# Editing a nanobody against an HTH tetR-type domain-containing protein

Sequence of the target, an HTH tetR-type domain-containing protein: MSPRMGITQEKIMDTAAAFVDEEGFSALTIATLSKRLNIRPPSLYNHVSGLHEIQAALAAKGLSMLCEEGMQVTEGLEKEEAVLAFARQYVQFVRTHPGLYEAAFSHMNEKEVRLAAERLVQFVQSIMSRFGVKEEEMTHVVRGLRSLLHGFGDISNKKGFQRKEQLEESVSYAVRLYITGVLQKEDLSI

Sequence of the starting nanobody, numbered sequentially along the chain: QVQLVESGGGLVQAGGSLRLSCAASGSDINIYRMGWYRQAPGKQREVVATSTFSGTINYADSVKGRFTISRDNDKNTVDLQMNNLKPEDTADYYCRASVLTSPLDLDSYWGQGTQVTVSS

Backbone model:
Amino acid sequence: MSPRMGITQEKIMDTAAAFVDEEGFSALTIATLSKRLNIRPPSLYNHVSGLHEIQAALAAKGLSMLCEEGMQVTEGLEKEEAVLAFARQYVQFVRTHPGLYEAAFSHMNEKEVRLAAERLVQFVQSIMSRFGVKEEEMTHVVRGLRSLLHGFGDISNKKGFQRKEQLEESVSYAVRLYITGVLQKEDLSI
Amino acid sequence: QVQLVESGGGLVQAGGSLRLSCAASGSDINIYRMGWYRQAPGKQREVVATSTFSGTINYADSVKGRFTISRDNDKNTVDLQMNNLKPEDTADYYCRASVLTSPLDLDSYWGQGTQVTVSS
Repeated sequence: MSPRMGITQEKIMDTAAAFVDEEGFSALTIATLSKRLNIRPPSLYNHVSGLHEIQAALAAKGLSMLCEEGMQVTEGLEKEEAVLAFARQYVQFVRTHPGLYEAAFSHMNEKEVRLAAERLVQFVQSIMSRFGVKEEEMTHVVRGLRSLLHGFGDISNKKGFQRKEQLEESVSYAVRLYITGVLQKEDLSI
Repeated sequence: QVQLVESGGGLVQAGGSLRLSCAASGSDINIYRMGWYRQAPGKQREVVATSTFSGTINYADSVKGRFTISRDNDKNTVDLQMNNLKPEDTADYYCRASVLTSPLDLDSYWGQGTQVTVSS
């Protein structure tokens, strides 16, 4: 017999997202999710084909949230300020949604995940293009920026920053130097 | 992985039309962002048109209204219809396929190019 309370796809996904942000992406199993939902595992299979489907949906959710939040914080901003706003939001996302962030790097072979990733990369590349990054350098510039922001978020999540300075100030400082260097490389012709 | 071969370039008078074709092999283009780029003598390579995995199309301002990109996943081709050609469209035209290997990280593959010359 089915449970007395209906479980929706939305409830499953919201619970899974909260679970991974709390316990880590690798801790998500059919058993741990069913326990959190207060249902039996067979009931969960009425809604999903298996763990892989849930994980792919979480990956797509993480990518979509990062993109949508980035678009919101950069709306109406120009060049340098748009890049800084995105960078600060990226680090904030890594810190507040570590499980969804970890999930976002998985299941890239799934159509749902690829579509979400494509929206994100188009958005980021549009910001960097309007800032002045040339097509030939775009991959390297974006790769460098992502690595920098990942480092700030990951080190922060592991309590690697012990000084009193606010992390946001350090992020802004590093990103300004990075993007200044990117544009000056073209001017130096070396 | 994916191999790209462009065709359809040549000499055309100003105001004329050409259709470029990019034939892909070794992988299905349905997972790729496809694009046409060009490089005029002495200039940097620039984007002309792109067609994303999801079907979103973008054009360079200099070609909007004159060029149309289209993809055919069944034939594994990406075409560029170029109308009302101008002498400044003279360039080597390149097909590019890009695929995401992780978020914000693209691998790119290029064809060898096809030359378009627009006279007078």

All structures and outcomes described here are predictions drawn from models of the binder with its target, and none was measured.

## Threonine 52 to isoleucine

The first edit changed threonine 52 to isoleucine in the binder's CDR2 loop. Thr52 lay against Glu118, on a target helix, and formed a hydrogen bond with it.

The variant ranked worse than the starting design. Its complex could not be modeled with confidence, so its contacts were unknown. Isoleucine keeps threonine's branch next to the backbone but replaces the hydroxyl with a larger hydrocarbon group, a shape that may have fitted poorly here.

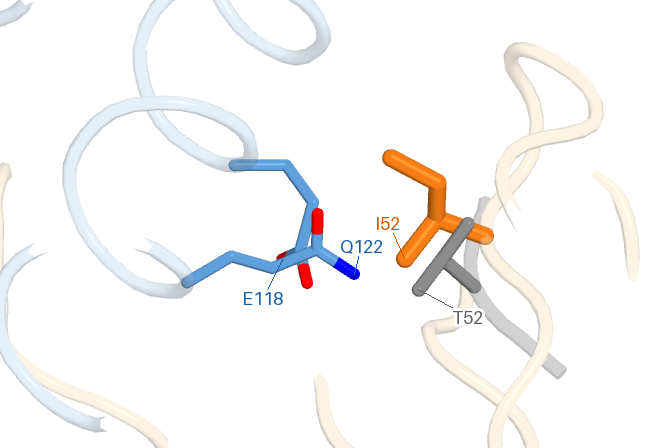
Threonine 52 to isoleucine near target Glu118 and Gln122, with the old side chain in gray, the new one in orange and the target's residues in blue. Here and below, any dashes link polar atoms that lie close in one sampled model; some don't hold up in repeat predictions, and the text doesn't count them.

## Arginine 33 to histidine

In CDR1, Arg33 made a hydrogen bond to the target's Gln125. Changing arginine 33 to histidine lowered computed binding and left no dependable model of the complex. Histidine can form hydrogen bonds, but it is shorter and mostly uncharged, so it may have lacked the reach that arginine provided.

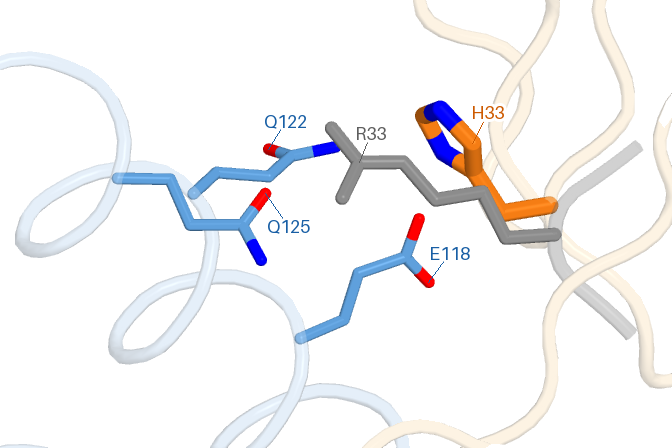
Arginine 33 to histidine, shown with target Glu118, Gln122 and Gln125.

## Leucine 106 to valine

Leu106, in the binder's CDR3, only grazed the target's Val121, Gln125, Thr139 and Arg143. The edit of leucine 106 to valine shortened this side chain by a carbon.

The variant ranked about level with the starting design, which was retained. Valine brushed the same residues just as lightly, suggesting that little depended on the exact size of this side chain.

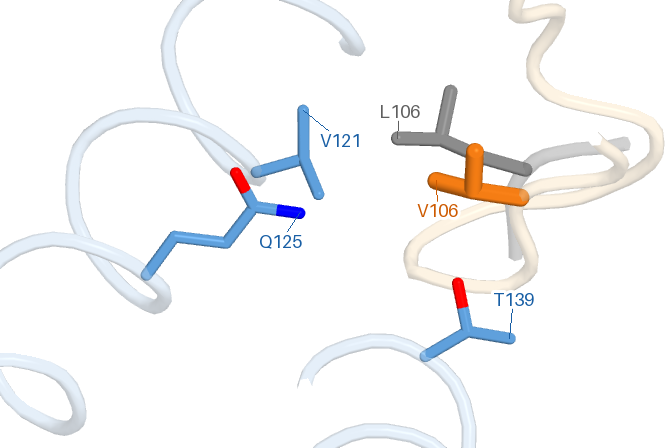
Leucine 106 to valine beside target Val121, Gln125 and Thr139.

## Phenylalanine 53 to asparagine

The next variant changed phenylalanine 53 to asparagine in CDR2. The original ring rested on the target's Lys111, Arg114 and Leu115.

This variant was predicted to bind more weakly, and its position on the target was uncertain. Lysine and arginine have long hydrocarbon stems beneath their charged tips, and together with leucine they can offer a good surface for an aromatic ring. Small, polar asparagine probably could not cover it.

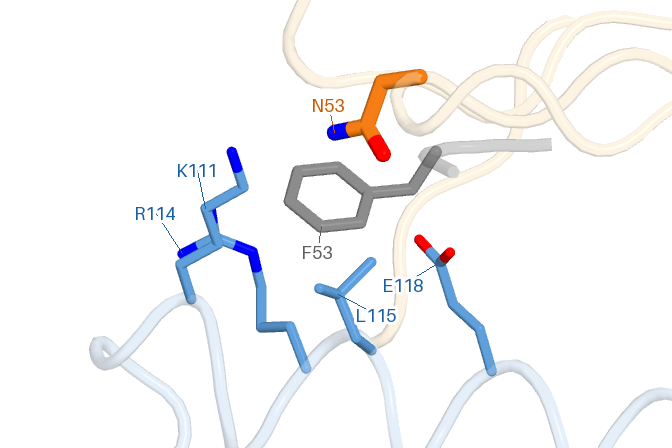
Phenylalanine 53 to asparagine, with target Lys111, Arg114, Leu115 and Glu118.

## Leucine 104 to asparagine

Leu104 of CDR3 nestled among the target's Leu120, Val121, Val124 and Arg146. With the edit of leucine 104 to asparagine, the design ranked worse and gave no reliable binding arrangement.

The two side chains are similar in size, which pointed to polarity as the likely cause. An amide gives up hydrogen bonds to water when it is buried, and these mostly hydrophobic neighbors would offer little in return.

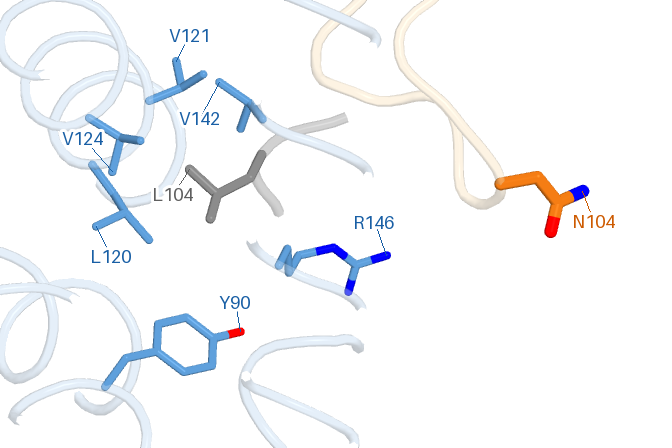
Leucine 104 to asparagine, laid onto the earlier design's pose among target Tyr90, Leu120, Val121, Val124, Val142 and Arg146.

## Valine 99 to tryptophan

Val99, also in CDR3, had no consistent contact with the target. The edit of valine 99 to tryptophan placed the largest amino acid there.

Computed binding went down, and the modeling did not settle on a trustworthy complex. No lost contact accounted for this, although the bulky ring may have disturbed the shape of the loop.

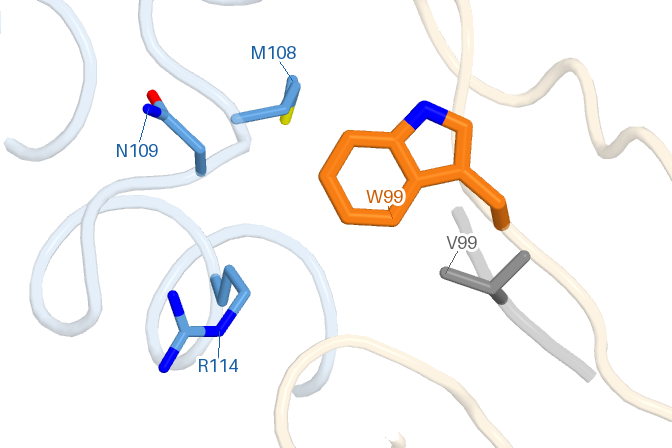
Valine 99 to tryptophan near target Met108, Asn109 and Arg114.

## Leucine 100 to methionine

The neighboring edit was leucine 100 to methionine. In the starting design, this CDR3 leucine pressed against the target's Ala117 and Val121.

The variant ranked worse, with no binding arrangement firm enough to interpret. Methionine is also hydrophobic, but its unbranched chain is more flexible and may have held the surface less well without adding a strong polar interaction. The starting sequence remained the best design so far.

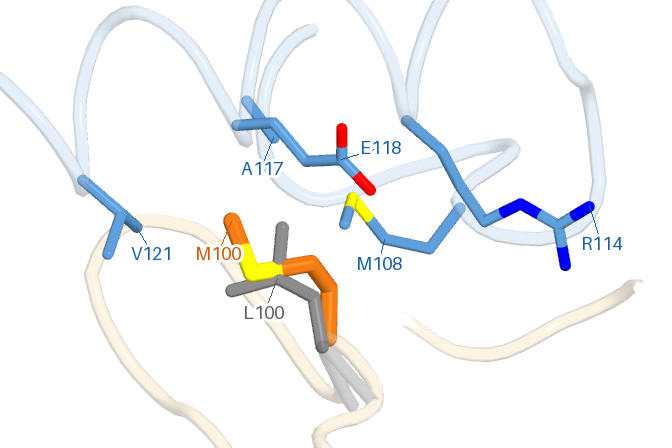
Leucine 100 to methionine, shown with target Met108, Arg114, Ala117, Glu118 and Val121.

## Threonine 52 to leucine

This variant returned to CDR2 and changed threonine 52 to leucine, replacing the residue that both touched and hydrogen-bonded to the target's Glu118.

It ranked far better and became the best design so far. Leu52 still lay against Glu118, although it could not make the hydrogen bond, so that bond was evidently dispensable. Leucine and isoleucine have the same atoms, yet they gave opposite results. A plausible reason was that leucine branches one carbon farther from the backbone, letting its bulk settle along the glutamate's stem.

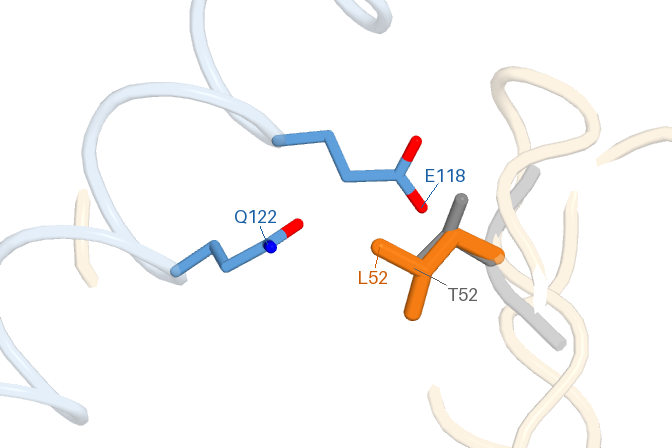
Threonine 52 to leucine beside target Glu118 and Gln122.

## Threonine 101 to glutamine

With Leu52 carried forward, the next edit changed threonine 101 to glutamine in CDR3. Thr101 made only glancing contact with Met108, in a target loop.

The variant was predicted to bind more weakly than the best design so far. Gln101 skimmed Met108 in much the same way, so the contacts did not explain the decline.

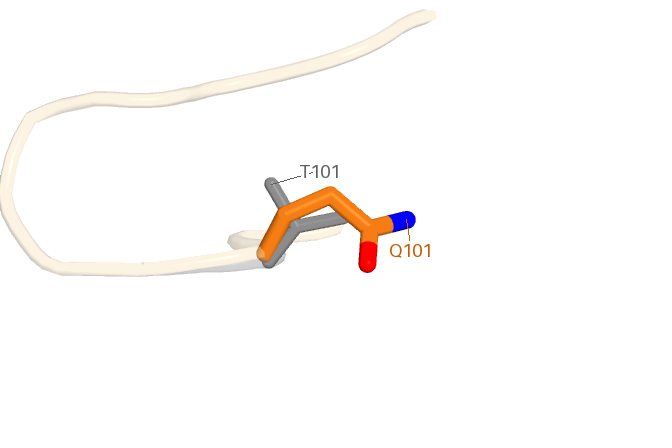
Threonine 101 to glutamine, with no target residue close enough to be drawn.

## Proline 103 to isoleucine

Pro103 of CDR3 sat against the target's Leu63 and Phe105. Changing proline 103 to isoleucine raised computed binding, and the edit was kept alongside Leu52.

Ile103 preserved those contacts and extended them to the target's Tyr101 and Ala104. Its backbone also formed a hydrogen bond with target Arg146, while the binder's Asp105 gained a salt bridge to the same arginine. Isoleucine probably filled the hydrophobic patch more completely, and removing proline's ring may have let the backbone adjust toward Arg146.

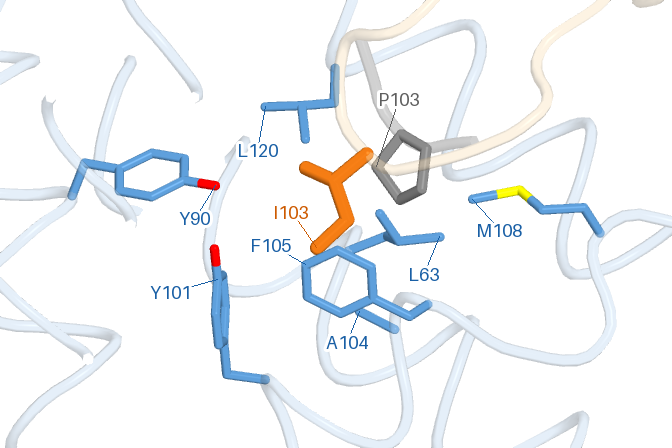
Proline 103 to isoleucine among target Leu63, Tyr90, Tyr101, Ala104, Phe105, Met108 and Leu120.

## Leucine 100 to tyrosine

In the best design so far, the binder's Leu100 touched the target's Ala117, Glu118 and Val121. The edit of leucine 100 to tyrosine produced a variant that ranked better, and it too was carried forward.

Tyr100 covered the same residues and added a hydrogen bond to Glu118. Elsewhere, binder Leu52 now reached target Gln122, binder Ile103 reached target Tyr90, and binder Leu104 reached target Phe86. Unlike methionine, tyrosine offered a rigid ring with a polar tip, which may have seated both loops more snugly.

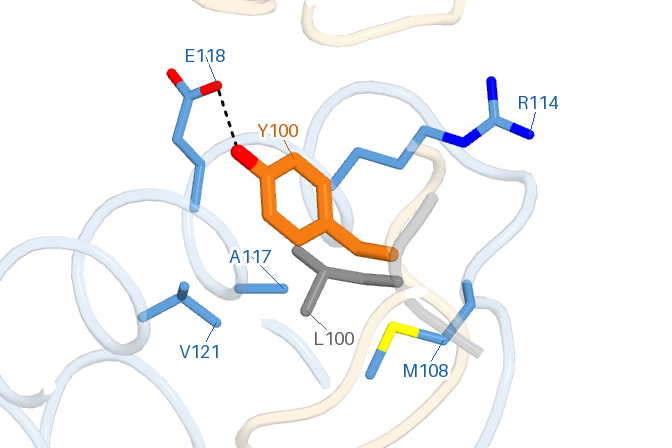
Leucine 100 to tyrosine, with target Met108, Arg114, Ala117, Glu118 and Val121.

## Serine 54 to arginine

Ser54, in CDR2, hydrogen-bonded to the target's Glu118 through both its backbone and its side chain. The edit changed serine 54 to arginine.

Computed binding fell sharply, and the variant could not be placed confidently on the target. A positive charge might seem to suit a glutamate, but serine donates its hydrogen bond from very near the backbone. Arginine was probably too long to reproduce that geometry, and the target's nearby Lys111 may have repelled it.

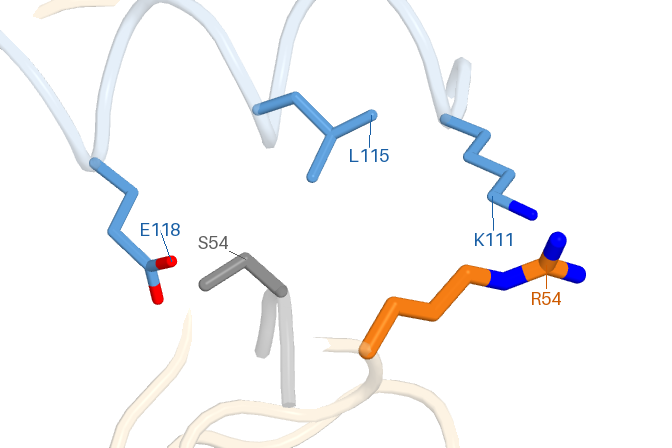
Serine 54 to arginine, laid onto the earlier design's pose near target Lys111, Leu115 and Glu118.

## Tyrosine 100 to phenylalanine

Changing tyrosine 100 to phenylalanine removed just the hydroxyl from the CDR3 residue that lay on the target's Ala117, Glu118 and Val121 and hydrogen-bonded to Glu118.

The variant ranked far worse than the best design so far. Phe100 kept the packing and even touched target Met108, but the hydrogen bond was gone. Farther along the loop, binder Leu104 lost contact with target Tyr90, binder Asp105 no longer rested against target Arg143, and binder Asp107 lost its salt bridge to that arginine. A ring alone was therefore not enough, and the hydroxyl likely helped to position CDR3 as a whole.

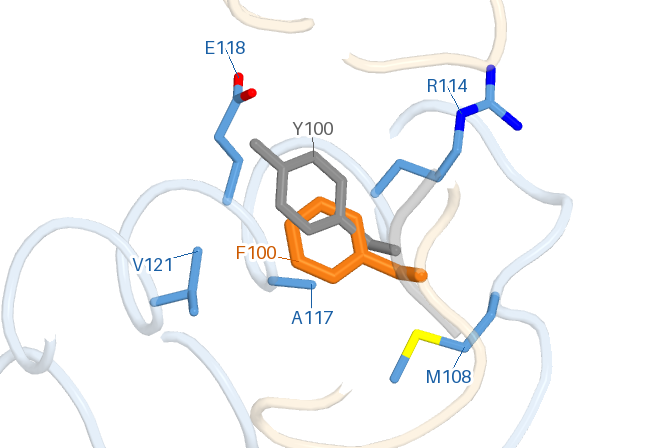
Tyrosine 100 to phenylalanine, shown with target Met108, Arg114, Ala117, Glu118 and Val121.

## Leucine 52 to arginine

The binder's Leu52 lay across the target's Glu118 and Gln122. After the edit of leucine 52 to arginine, the design was predicted to bind much more weakly, and no credible complex emerged.

A long, charged side chain may have crowded the hydrogen bonds that binder Ser54 and Tyr100 made to Glu118. Taken with the threonine, isoleucine and leucine results, this suggested that close fit mattered more here than charge pairing.

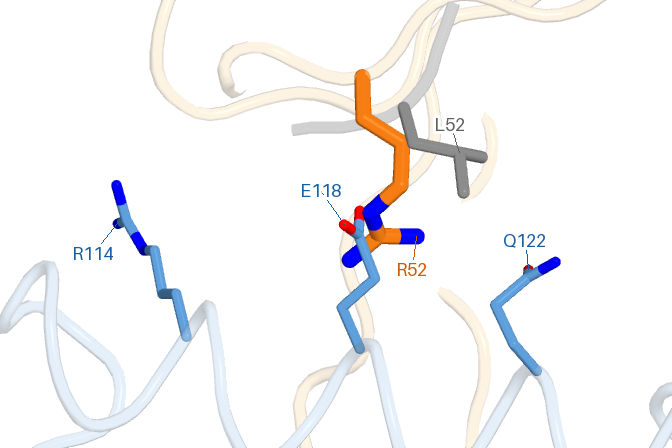
Leucine 52 to arginine, laid onto the earlier design's pose beside target Arg114, Glu118 and Gln122.

## Serine 102 to aspartate

Ser102 of CDR3 formed a hydrogen bond with the target's Arg146. The edit of serine 102 to aspartate put a negative charge at this position.

The variant ranked far worse. Asp102 did form a salt bridge with Arg146, but binder Ile103 lost both its backbone hydrogen bond to that arginine and its contact with target Tyr90. In CDR1, Ile31 also parted from target Arg114. Arg146 already had a charged partner in binder Asp105, and another may have rearranged the site at a cost greater than the gain.

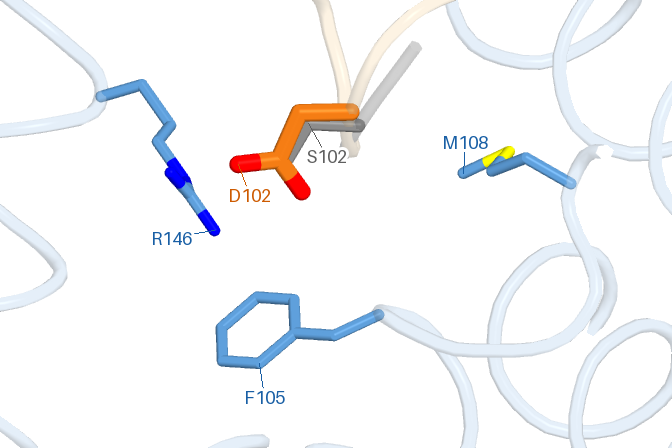
Serine 102 to aspartate near target Phe105, Met108 and Arg146.

## The resulting design

The best design overall combined threonine 52 to leucine, proline 103 to isoleucine and leucine 100 to tyrosine. It ranked far better than the starting nanobody, and its interface was modeled with confidence.

Its sequence: QVQLVESGGGLVQAGGSLRLSCAASGSDINIYRMGWYRQAPGKQREVVATSLFSGTINYADSVKGRFTISRDNDKNTVDLQMNNLKPEDTADYYCRASVYTSILDLDSYWGQGTQVTVSS

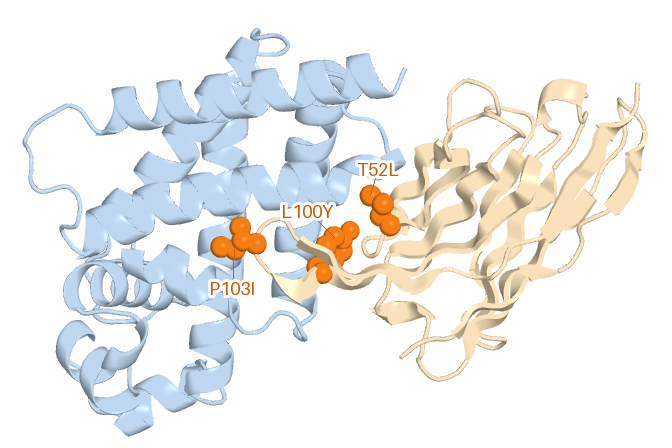
The whole final complex, with the target in pale blue, the binder in pale orange and the side chains that differ from the start as orange spheres.

## What the target wants from a binder

The predictions favored hydrophobic side chains at binder positions 103 and 104. Isoleucine at 103 covered the target's Leu63, Tyr90, Tyr101, Ala104 and Phe105, while leucine at 104 met Phe86, Tyr90, Leu120, Val121 and Val124. Around target Glu118, they favored leucine at binder position 52, a small hydrogen-bonding serine at 54 and tyrosine, with its hydroxyl, at 100. An aromatic ring at 53 suited the target's Lys111, Arg114 and Leu115.

Polar contacts completed the modeled interface. The binder's long Arg33 reached target Gln122 in the final design, and its neutral Ser102 bonded to target Arg146. Salt bridges joined binder Asp105 to target Arg143 and Arg146, binder Asp107 to Arg143, and binder Arg96 to target Glu135, although these binder positions were never edited.

The predictions disfavored asparagine at binder positions 53 and 104, histidine at 33, isoleucine at 52, and methionine or phenylalanine at 100. Larger side chains at 99 and 101 also ranked worse. The steepest predicted losses came from removing the Tyr100 hydroxyl and from adding seemingly complementary charges, namely arginine at 52 or 54 and aspartate at 102, where a well-fitted neutral residue was preferred.